Mutations in a nanobody directed at a Weissella FeS cluster biogenesis domain-containing protein

The surface that the nanobody (VHH) covered on its target, an FeS cluster biogenesis domain-containing protein from Weissella, comprised strands, one side of a helix and the adjoining loops. It presented a mixture of charged, polar and hydrophobic side chains. All structures and changes in binding described here were predicted by computation, and none was measured.

Target sequence: MDLEFSDDVMMRIKKHLNADTVVVLDFDDGVGPFSKVGICSLDTAFKLVLTTKAAATPEFDAEIESNLGQVLIKDYSKEQLDQQMTVIQDDNLNLVLKGAGGILDGHMQMIDLQNK

Starting nanobody sequence: EVQLVESGGGLVQPGGSLRLSCAASGFTISDYSMSWVRQAPGKGLEWIGRIGVLGDTKYNPSLQSLVTISRDNSKNTLYLQMNSLRAEDTATYYCARGSFSSNYRMAYWGQGTTVTVSS

Predicted starting complex, target first:
């Protein structure tokens, strides 16, 4: 299972990276510290979360490979994901998560939680 | 233009060691996950491992004890250290931009360097 960030998304992510950073693709289902139930979205709800090793909790028990390296996920969220995925940026700076069959989340947010 | 140029291949005795280099141009090597891949004669591609943007490494479990990936950001160069080489390690070795686990941005591959392990 692979995730490719477009070059412009890579540039946004890299501004926030340090040696303690953990990158999470979080299925926004109400499970875990970064997720809320009832978020108003017309598409599948995911978040790209930048957090720390200390803040990463046990429910992020699986990983996927990316052009950044390791990205953590909740293992059961694989049912909502494809084997090959991309993250691109639209004209409004929204992140778009795409799979082989089309858009998985058209308005995915990037959230930096490293500063608490 | 993105370019990757592998070097350091050649003939090596069984049990020997070899360090391969991959010189990158047209991009900063520390901005992307970088991989090593090999292809033995008549075989498919075999992923060796990758180094992520944060310096995190991951290796093919079957090769993990034999290989180490590193980079020198000041030289914009990726390295593959190989130890305890055997005849089965005879292959063309490629570096690539990205984490190779599927067909993903294949346009960013080097031409390869050939390693032959033979008495």
């Amino acid at each position: 299972m692979d995730l490719e960030f477009s070059d412009d998304v890579m540039m946004r992510i890299k501004k926030h990276l340090n040696a303690d950073t953990v990158v999470v693709l979080d299925f926004d289902d109400g499970v875990g510290p970064f997720s809320k139930v009832g978020i108003c979205s017309l598409d599948t709800a995911f978040k790209l979360v930048l957090t720390t090793k200390a803040a990463a909790t046990p429910e992020f028990d699986a990983e996927i490979e990316s052009n950044l390296g390791q990205v953590l996920i909740k293992d059961y969220s694989k049912e909502q994901l494809d084997q090959q995925m991309t993250v691109i940026q639209d004209d409004n700076l929204n992140l778009v998560l795409k799979g082989a069959g089309g858009i998985l989340d058209g308005h995915m947010q990037m959230i930096d939680l490293q500063n608490k | 233009e993105v370019q990757l140029v592998e070097s350091g291949g050649g003939l090596v005795q069984p049990g020997g060691s070899l360090r391969l280099s991959c010189a990158a141009s047209g991009f900063t090597i520390s901005d992307y996950s970088m991989s090593w891949v090999r292809q033995a004669p008549g075989k498919g591609l075999e992923w060796i491992g990758r180094i992520g943007v944060l310096g995190d490494t991951k290796y093919n479990p079957s090769l993990q004890s034999l290989v180490t990936i590193s980079r020198d950001n000041s030289k914009n160069t990726l390295y593959l250290q190989m130890n305890s080489l055997r005849a089965e390690d005879t292959a063309t070795y490629y570096c690539a931009r990205g984490s190779f686990s599927s067909n993903y941005r294949m346009a960013y591959w080097g031409q390869g360097t050939t390693v032959t392990v033979s008495s």

Residues were numbered sequentially along each chain, without an antibody numbering scheme. Each mutant was made from, and compared with, the best design so far, called the baseline. The first baseline was the starting nanobody, which could not be placed reliably on the target.

1. R105Y, in CDR3, decreased predicted affinity. It exchanged a positive charge for a neutral aromatic ring. Neither the mutant nor the starting nanobody had a dependable position on the target, so no particular contact could account for the loss. R105 was retained.

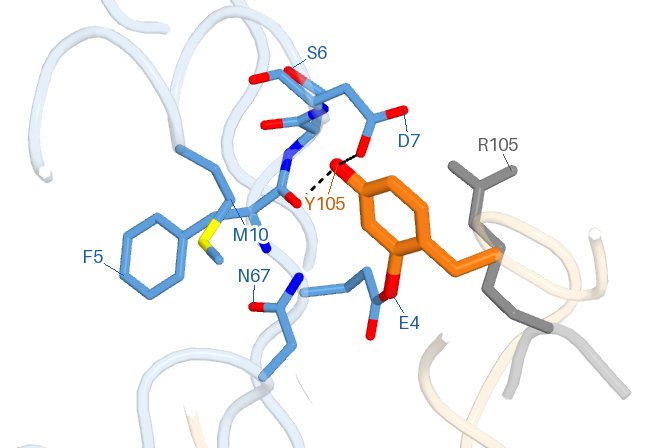
R105Y near target E4, F5, S6, D7, M10 and N67, with the old side chain in gray, the new one in orange and target residues in blue. These views use one predicted model apiece and draw its polar contacts as dashes; a bond that most other predictions lack is treated as absent in the text.

2. The CDR1 mutant S33A was expected to be a stronger binder and became the baseline. The nanobody now adopted a defined pose, in which A33 rested against target N67 and formed a main-chain hydrogen bond with it. Removing the serine hydroxyl may have let the two backbones approach without burying an unpaired polar group.

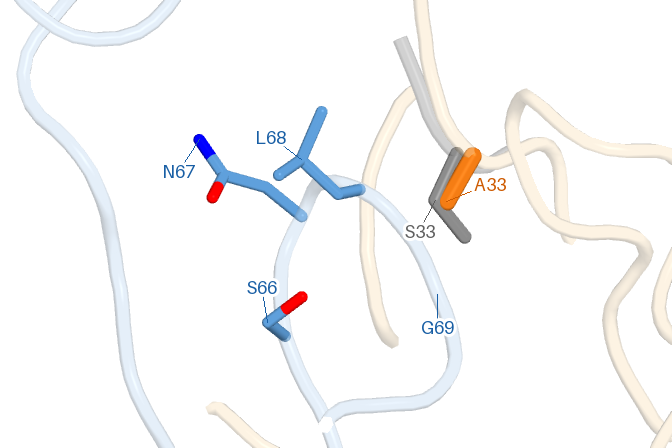
S33A beside target S66, N67, L68 and G69.

3. With N103L, in CDR3, predicted affinity increased, and the mutation was carried forward. N103 had only grazed target D2 and Q84, and L103 made no persistent contact with the target. Nearby, however, binder F100 gained packing against target D2, E4 and S66. The benefit was therefore probably indirect, with leucine favoring a loop shape that presented the aromatic ring to the target's strands.

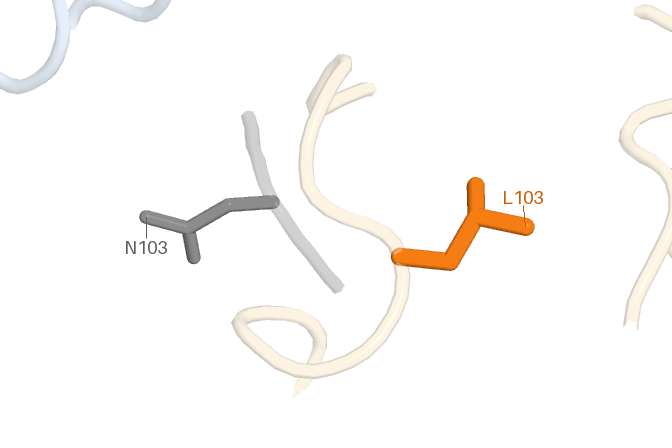
N103L, with the earlier binder superimposed on the new pose and no target residue near enough to be drawn.

4. G52A, in CDR2, sharply decreased predicted affinity, and the baseline was unchanged. G52 had lightly brushed target L68 and G69, whereas A52 pressed against target N67 and L68, and the pose shifted. Binder R50 gained a hydrogen bond to the backbone of target S66, and binder V53 met target M10 and K14. In exchange, binder Y32 lost its hydrogen bond to target D7 and its packing against M10, and binder A33 lost its main-chain bond to target N67. The added methyl group seemed to improve CDR2 contact at the expense of CDR1.

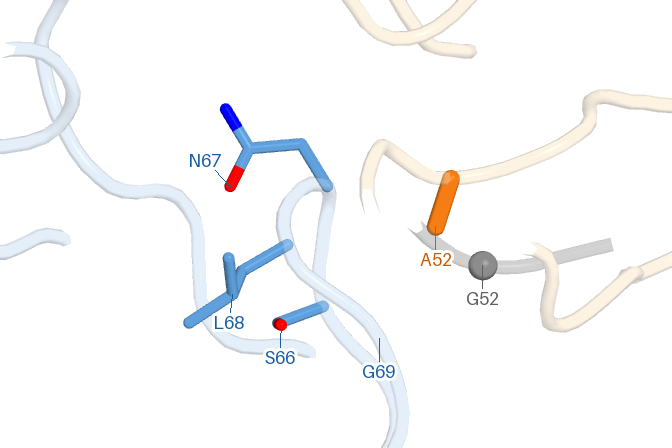
G52A facing target S66, N67, L68 and G69.

5. The CDR3 mutant S101R was expected to be a weaker binder and was set aside. S101 had hydrogen-bonded to target D2 through both its backbone and its side chain, but R101 kept only the backbone bond. Although opposite in charge to the aspartate, arginine formed no salt bridge, suggesting that a short hydroxyl was better placed to meet this carboxylate.

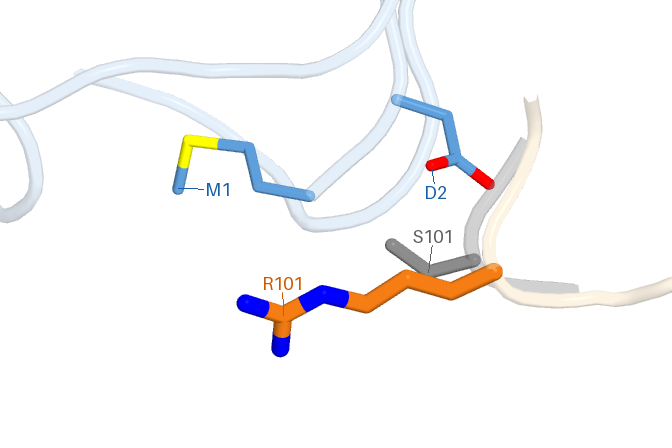
S101R next to target M1 and D2.

6. S102D, in CDR3, left predicted affinity essentially unchanged, so the baseline kept serine. S102 had made only glancing contact with target D2 and Q84, while D102 formed a hydrogen bond to D2 through its backbone. Any benefit from that bond may have been offset by bringing two acidic residues together.

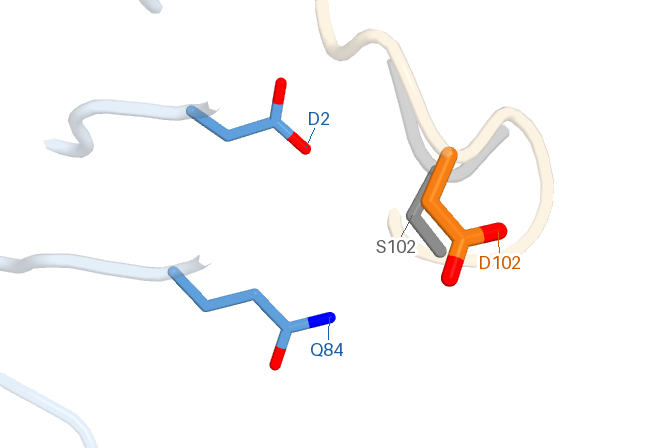
S102D with target D2 and Q84.

7. Combining L54N in CDR2 with S101M in CDR3 greatly decreased predicted affinity, and neither was kept. The mutant had no reliable placement. In the baseline, L54 lay against target L17 and T21, and the S101 hydroxyl bonded to target D2. Asparagine would put a polar amide at a largely hydrophobic contact, and methionine could not replace the hydroxyl's bond, but the two effects were not separated.

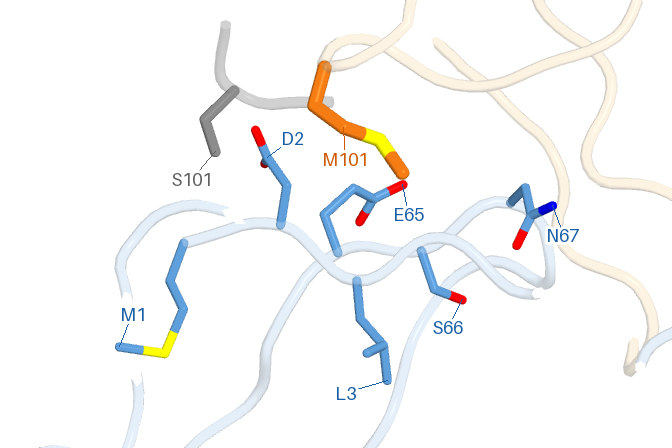
S101M amid target M1, D2, L3, E65, S66 and N67.

8. The mutant carrying R50K in CDR2 and S99V in CDR3 was expected to be a much weaker binder and was discarded. Both original residues had engaged target E65, R50 by a salt bridge and S99 by a hydrogen bond, and R50 had also lain against target G69. The mutant's pose was undefined. Lysine retained the charge but lacked arginine's reach and flat guanidinium group, while valine had no hydroxyl, so either could have loosened the hold on E65.

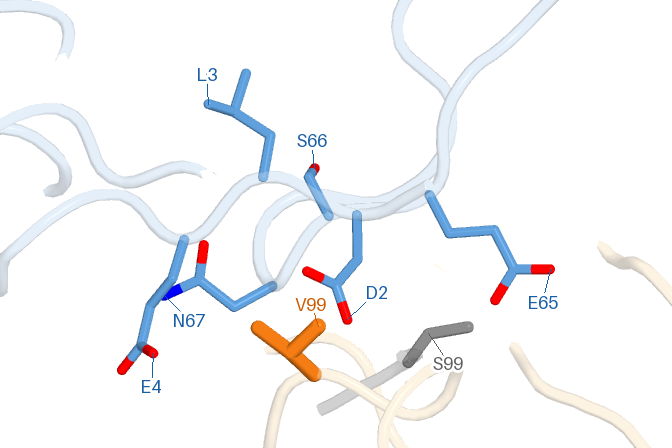
S99V near target D2, L3, E4, E65, S66 and N67.

9. S102G decreased predicted affinity and was not adopted. In place of serine's faint contacts with target D2 and Q84, G102 made a backbone hydrogen bond to D2, and binder V53 gained contact with target L17. However, binder F100 came away from target E4, S66 and N67. Glycine may have made CDR3 too flexible to keep that ring seated.

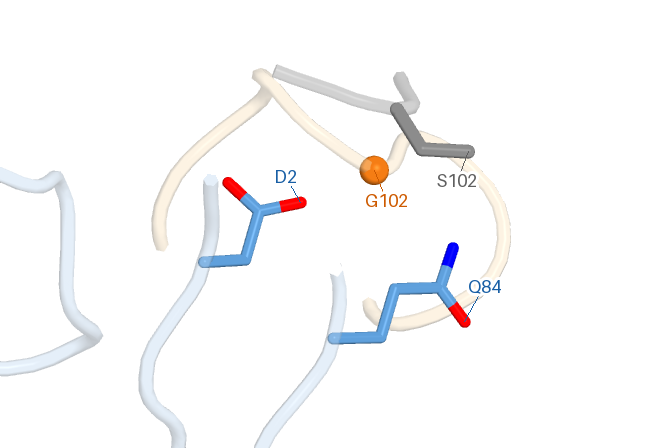
S102G beside target D2 and Q84.

10. When A33I in CDR1 was paired with S102P in CDR3, predicted affinity decreased steeply, and the baseline stood. No trustworthy pose remained. A33 had sat backbone to backbone with target N67, where a branched isoleucine might not fit. S102 had only skimmed target D2 and Q84, but proline there could have distorted the loop. The loss could not be assigned to either mutation alone.

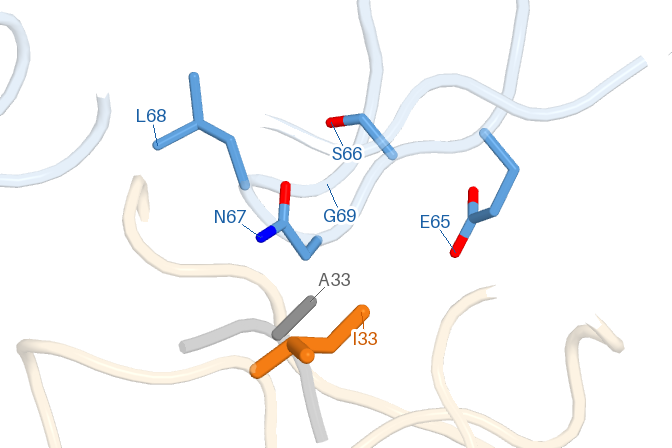
A33I alongside target E65, S66, N67, L68 and G69.

11. R50N and D56L, both in CDR2, gave a mutant expected to be a far weaker binder, and they were dropped. The complex could no longer be modelled with confidence. Asparagine lacked the charge with which R50 had paired with target E65, and leucine could not reproduce the hydrogen bond from D56 to the backbone of target Q70. Either loss, or both, might have been responsible.

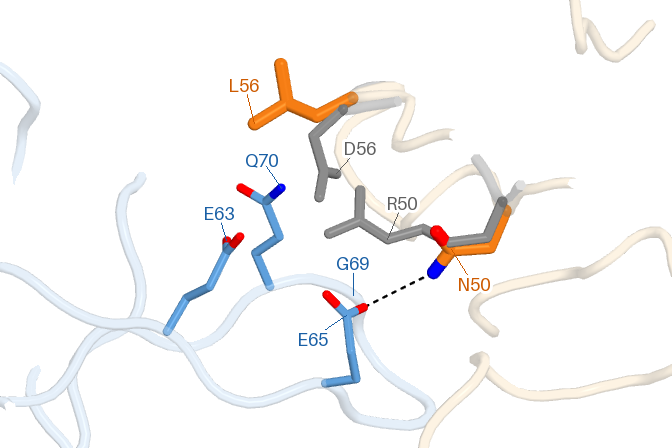
R50N and D56L with target E63, E65, G69 and Q70.

12. R50A on its own greatly decreased predicted affinity, so arginine stayed. Truncation removed the side chain that had formed a salt bridge with target E65 and leaned on G69, and the nanobody no longer had a settled position. This single mutation isolated the importance of R50 and suggested that its replacement had contributed to the losses in mutants 8 and 11.

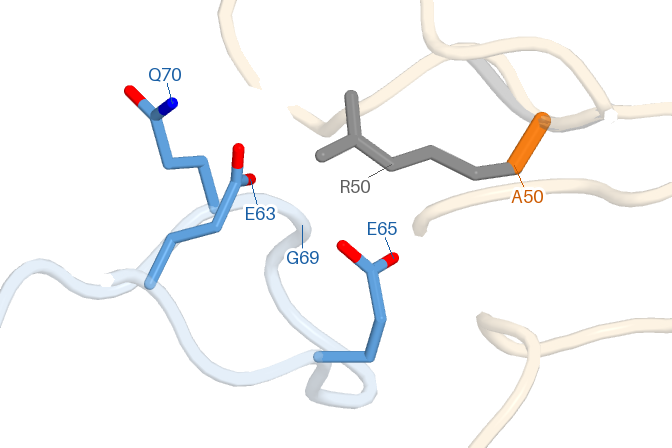
R50A superimposed on the earlier design's pose, near target E63, E65, G69 and Q70.

13. The adjacent CDR1 mutations D31G and Y32R decreased predicted affinity and were not retained. D31 had packed against target K14 and formed a salt bridge with it, whereas G31 scarcely reached target M10 and K14. R32 preserved tyrosine's packing against M10 and replaced its hydrogen bond to target D7 with a salt bridge. The new ion pair apparently did not make up for what was lost, although neither mutation was examined alone.

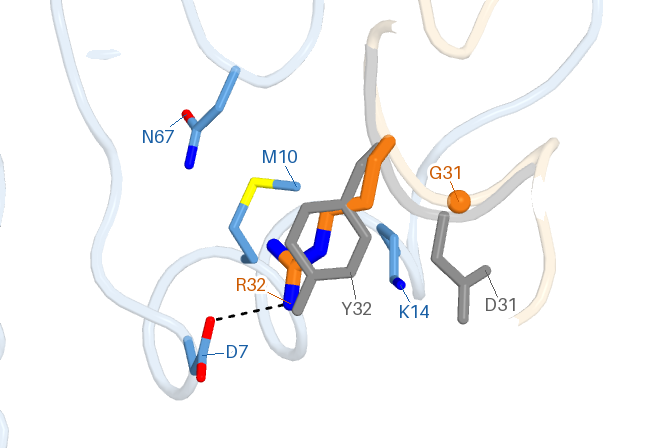
D31G and Y32R facing target D7, M10, K14 and N67.

14. The CDR3 mutant S99N was expected to be a much weaker binder, and serine was kept. Like S99, N99 hydrogen-bonded to target E65, and it also packed against that residue. These contacts did not explain the loss, though the larger amide may have been awkward to accommodate.

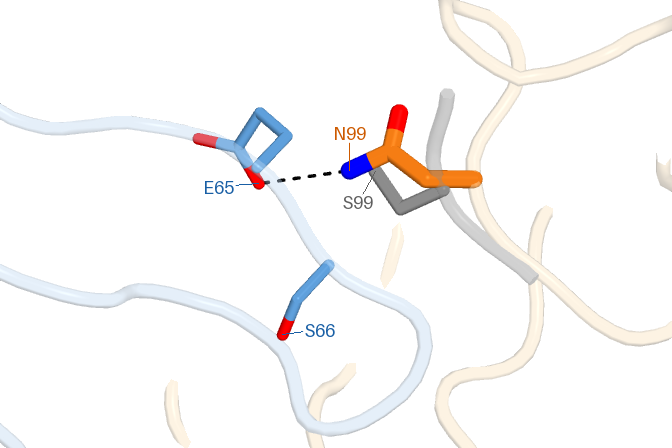
S99N next to target E65 and S66.

15. With G52A and S102D together, predicted affinity increased, and both entered the baseline. A52 lightly touched target S66 through G69, where glycine had brushed only L68 and G69. D102 turned serine's marginal contact with target Q84 into a hydrogen bond, despite lying near the like charge of target D2. As in mutant 4, binder R50 bonded to the backbone of target S66 and binder V53 met target M10 and K14, while binder Y32 left target D7 and M10 and binder A33 lost its main-chain bond to target N67. Separately, G52A had been very unfavorable and S102D neutral, so the gain depended on the combination. One interpretation was that the bond to Q84 supported the arrangement that alanine induced.

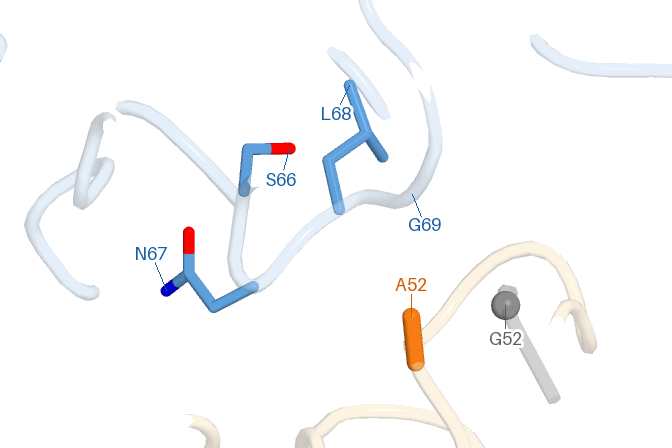
G52A beside target S66, N67, L68 and G69.

16. D31Y in CDR1 with D102H in CDR3 caused a large decrease in predicted affinity, and both aspartates were retained. D31 had formed a salt bridge with target K14 and D102 a hydrogen bond with target Q84, but the mutant could not be positioned reliably. Any relief of the repulsion from target D2 was presumably outweighed by the loss of one or both of those interactions, or by the bulk of the rings.

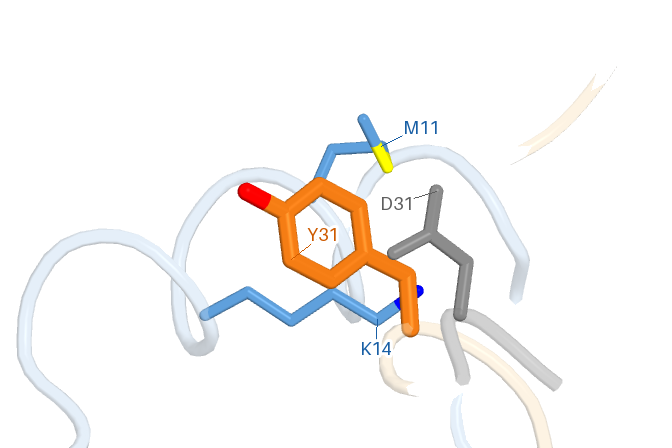
D31Y near target M11 and K14.

17. The CDR2 mutant D56M was expected to be a far weaker binder and was set aside. D56 had rested on target G69 and hydrogen-bonded to the backbone of Q70, whereas M56 touched both without that bond. Binder K58 gained a salt bridge with target D2, and binder D102 no longer lay close to that acid, but binder L54 and F100 lost packing against target L17 and S66, respectively. These widespread changes suggested that the D56 hydrogen bond helped align the whole interface.

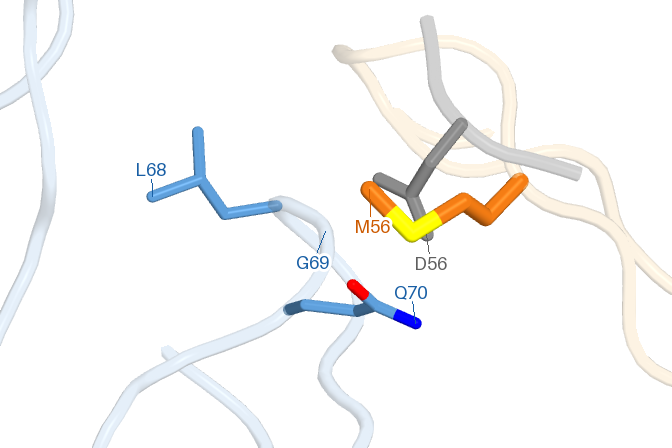
D56M with target L68, G69 and Q70.

18. S99N, now made in the baseline containing A52 and D102, decreased predicted affinity sharply and was not kept. Serine and asparagine both lay against target N67, but in the mutant binder K58 lost its salt bridge with target E65, and binder F100 lost packing against target E4 and S66. Taken with mutant 14, this suggested that position 99 had little room for a larger side chain in either arrangement.

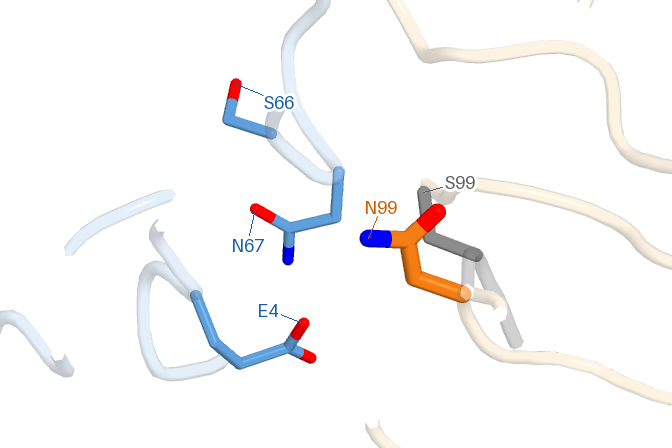
S99N among target E4, S66 and N67.

The best design overall was mutant 15, which carried S33A, G52A, S102D and N103L. It was expected to be a much stronger binder than the starting nanobody, and its interface was modelled with moderate confidence.

Final nanobody sequence: EVQLVESGGGLVQPGGSLRLSCAASGFTISDYAMSWVRQAPGKGLEWIGRIAVLGDTKYNPSLQSLVTISRDNSKNTLYLQMNSLRAEDTATYYCARGSFSDLYRMAYWGQGTTVTVSS

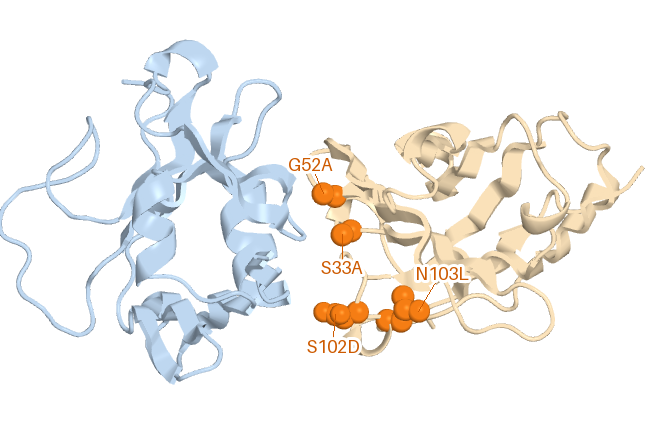
The final complex, with the target in pale blue, the binder in pale orange and the side chains that differ from the start as orange spheres.

The predictions favored a binder whose CDR2 gripped the target segment from E65 to Q70. The clearest preferences were for arginine at binder position 50, pairing with target E65, and aspartate at 56, bonding to the backbone of target Q70. Binder K58 also paired with E65. The hydrophobic binder residues V53 and L54 made main-chain bonds to this segment and together covered target M10, K14, L17 and L68. In CDR1, the favored residues were a small alanine at 33 against target N67 and, on the evidence of double mutants only, aspartate at 31 opposite target K14.

In CDR3, the predictions favored keeping binder F100 seated on target D2, E4, E65 and S66, flanked by small serines at 99 and 101 and apparently supported by leucine at 103. Binder R105 formed a salt bridge with target D2 in the final model. Alanine at 52 was favored only alongside aspartate at 102, which reached target Q84. The changes to avoid, by these predictions, were replacing binder R50 or D56, enlarging the side chain at 99 or 101, and placing glycine at 102.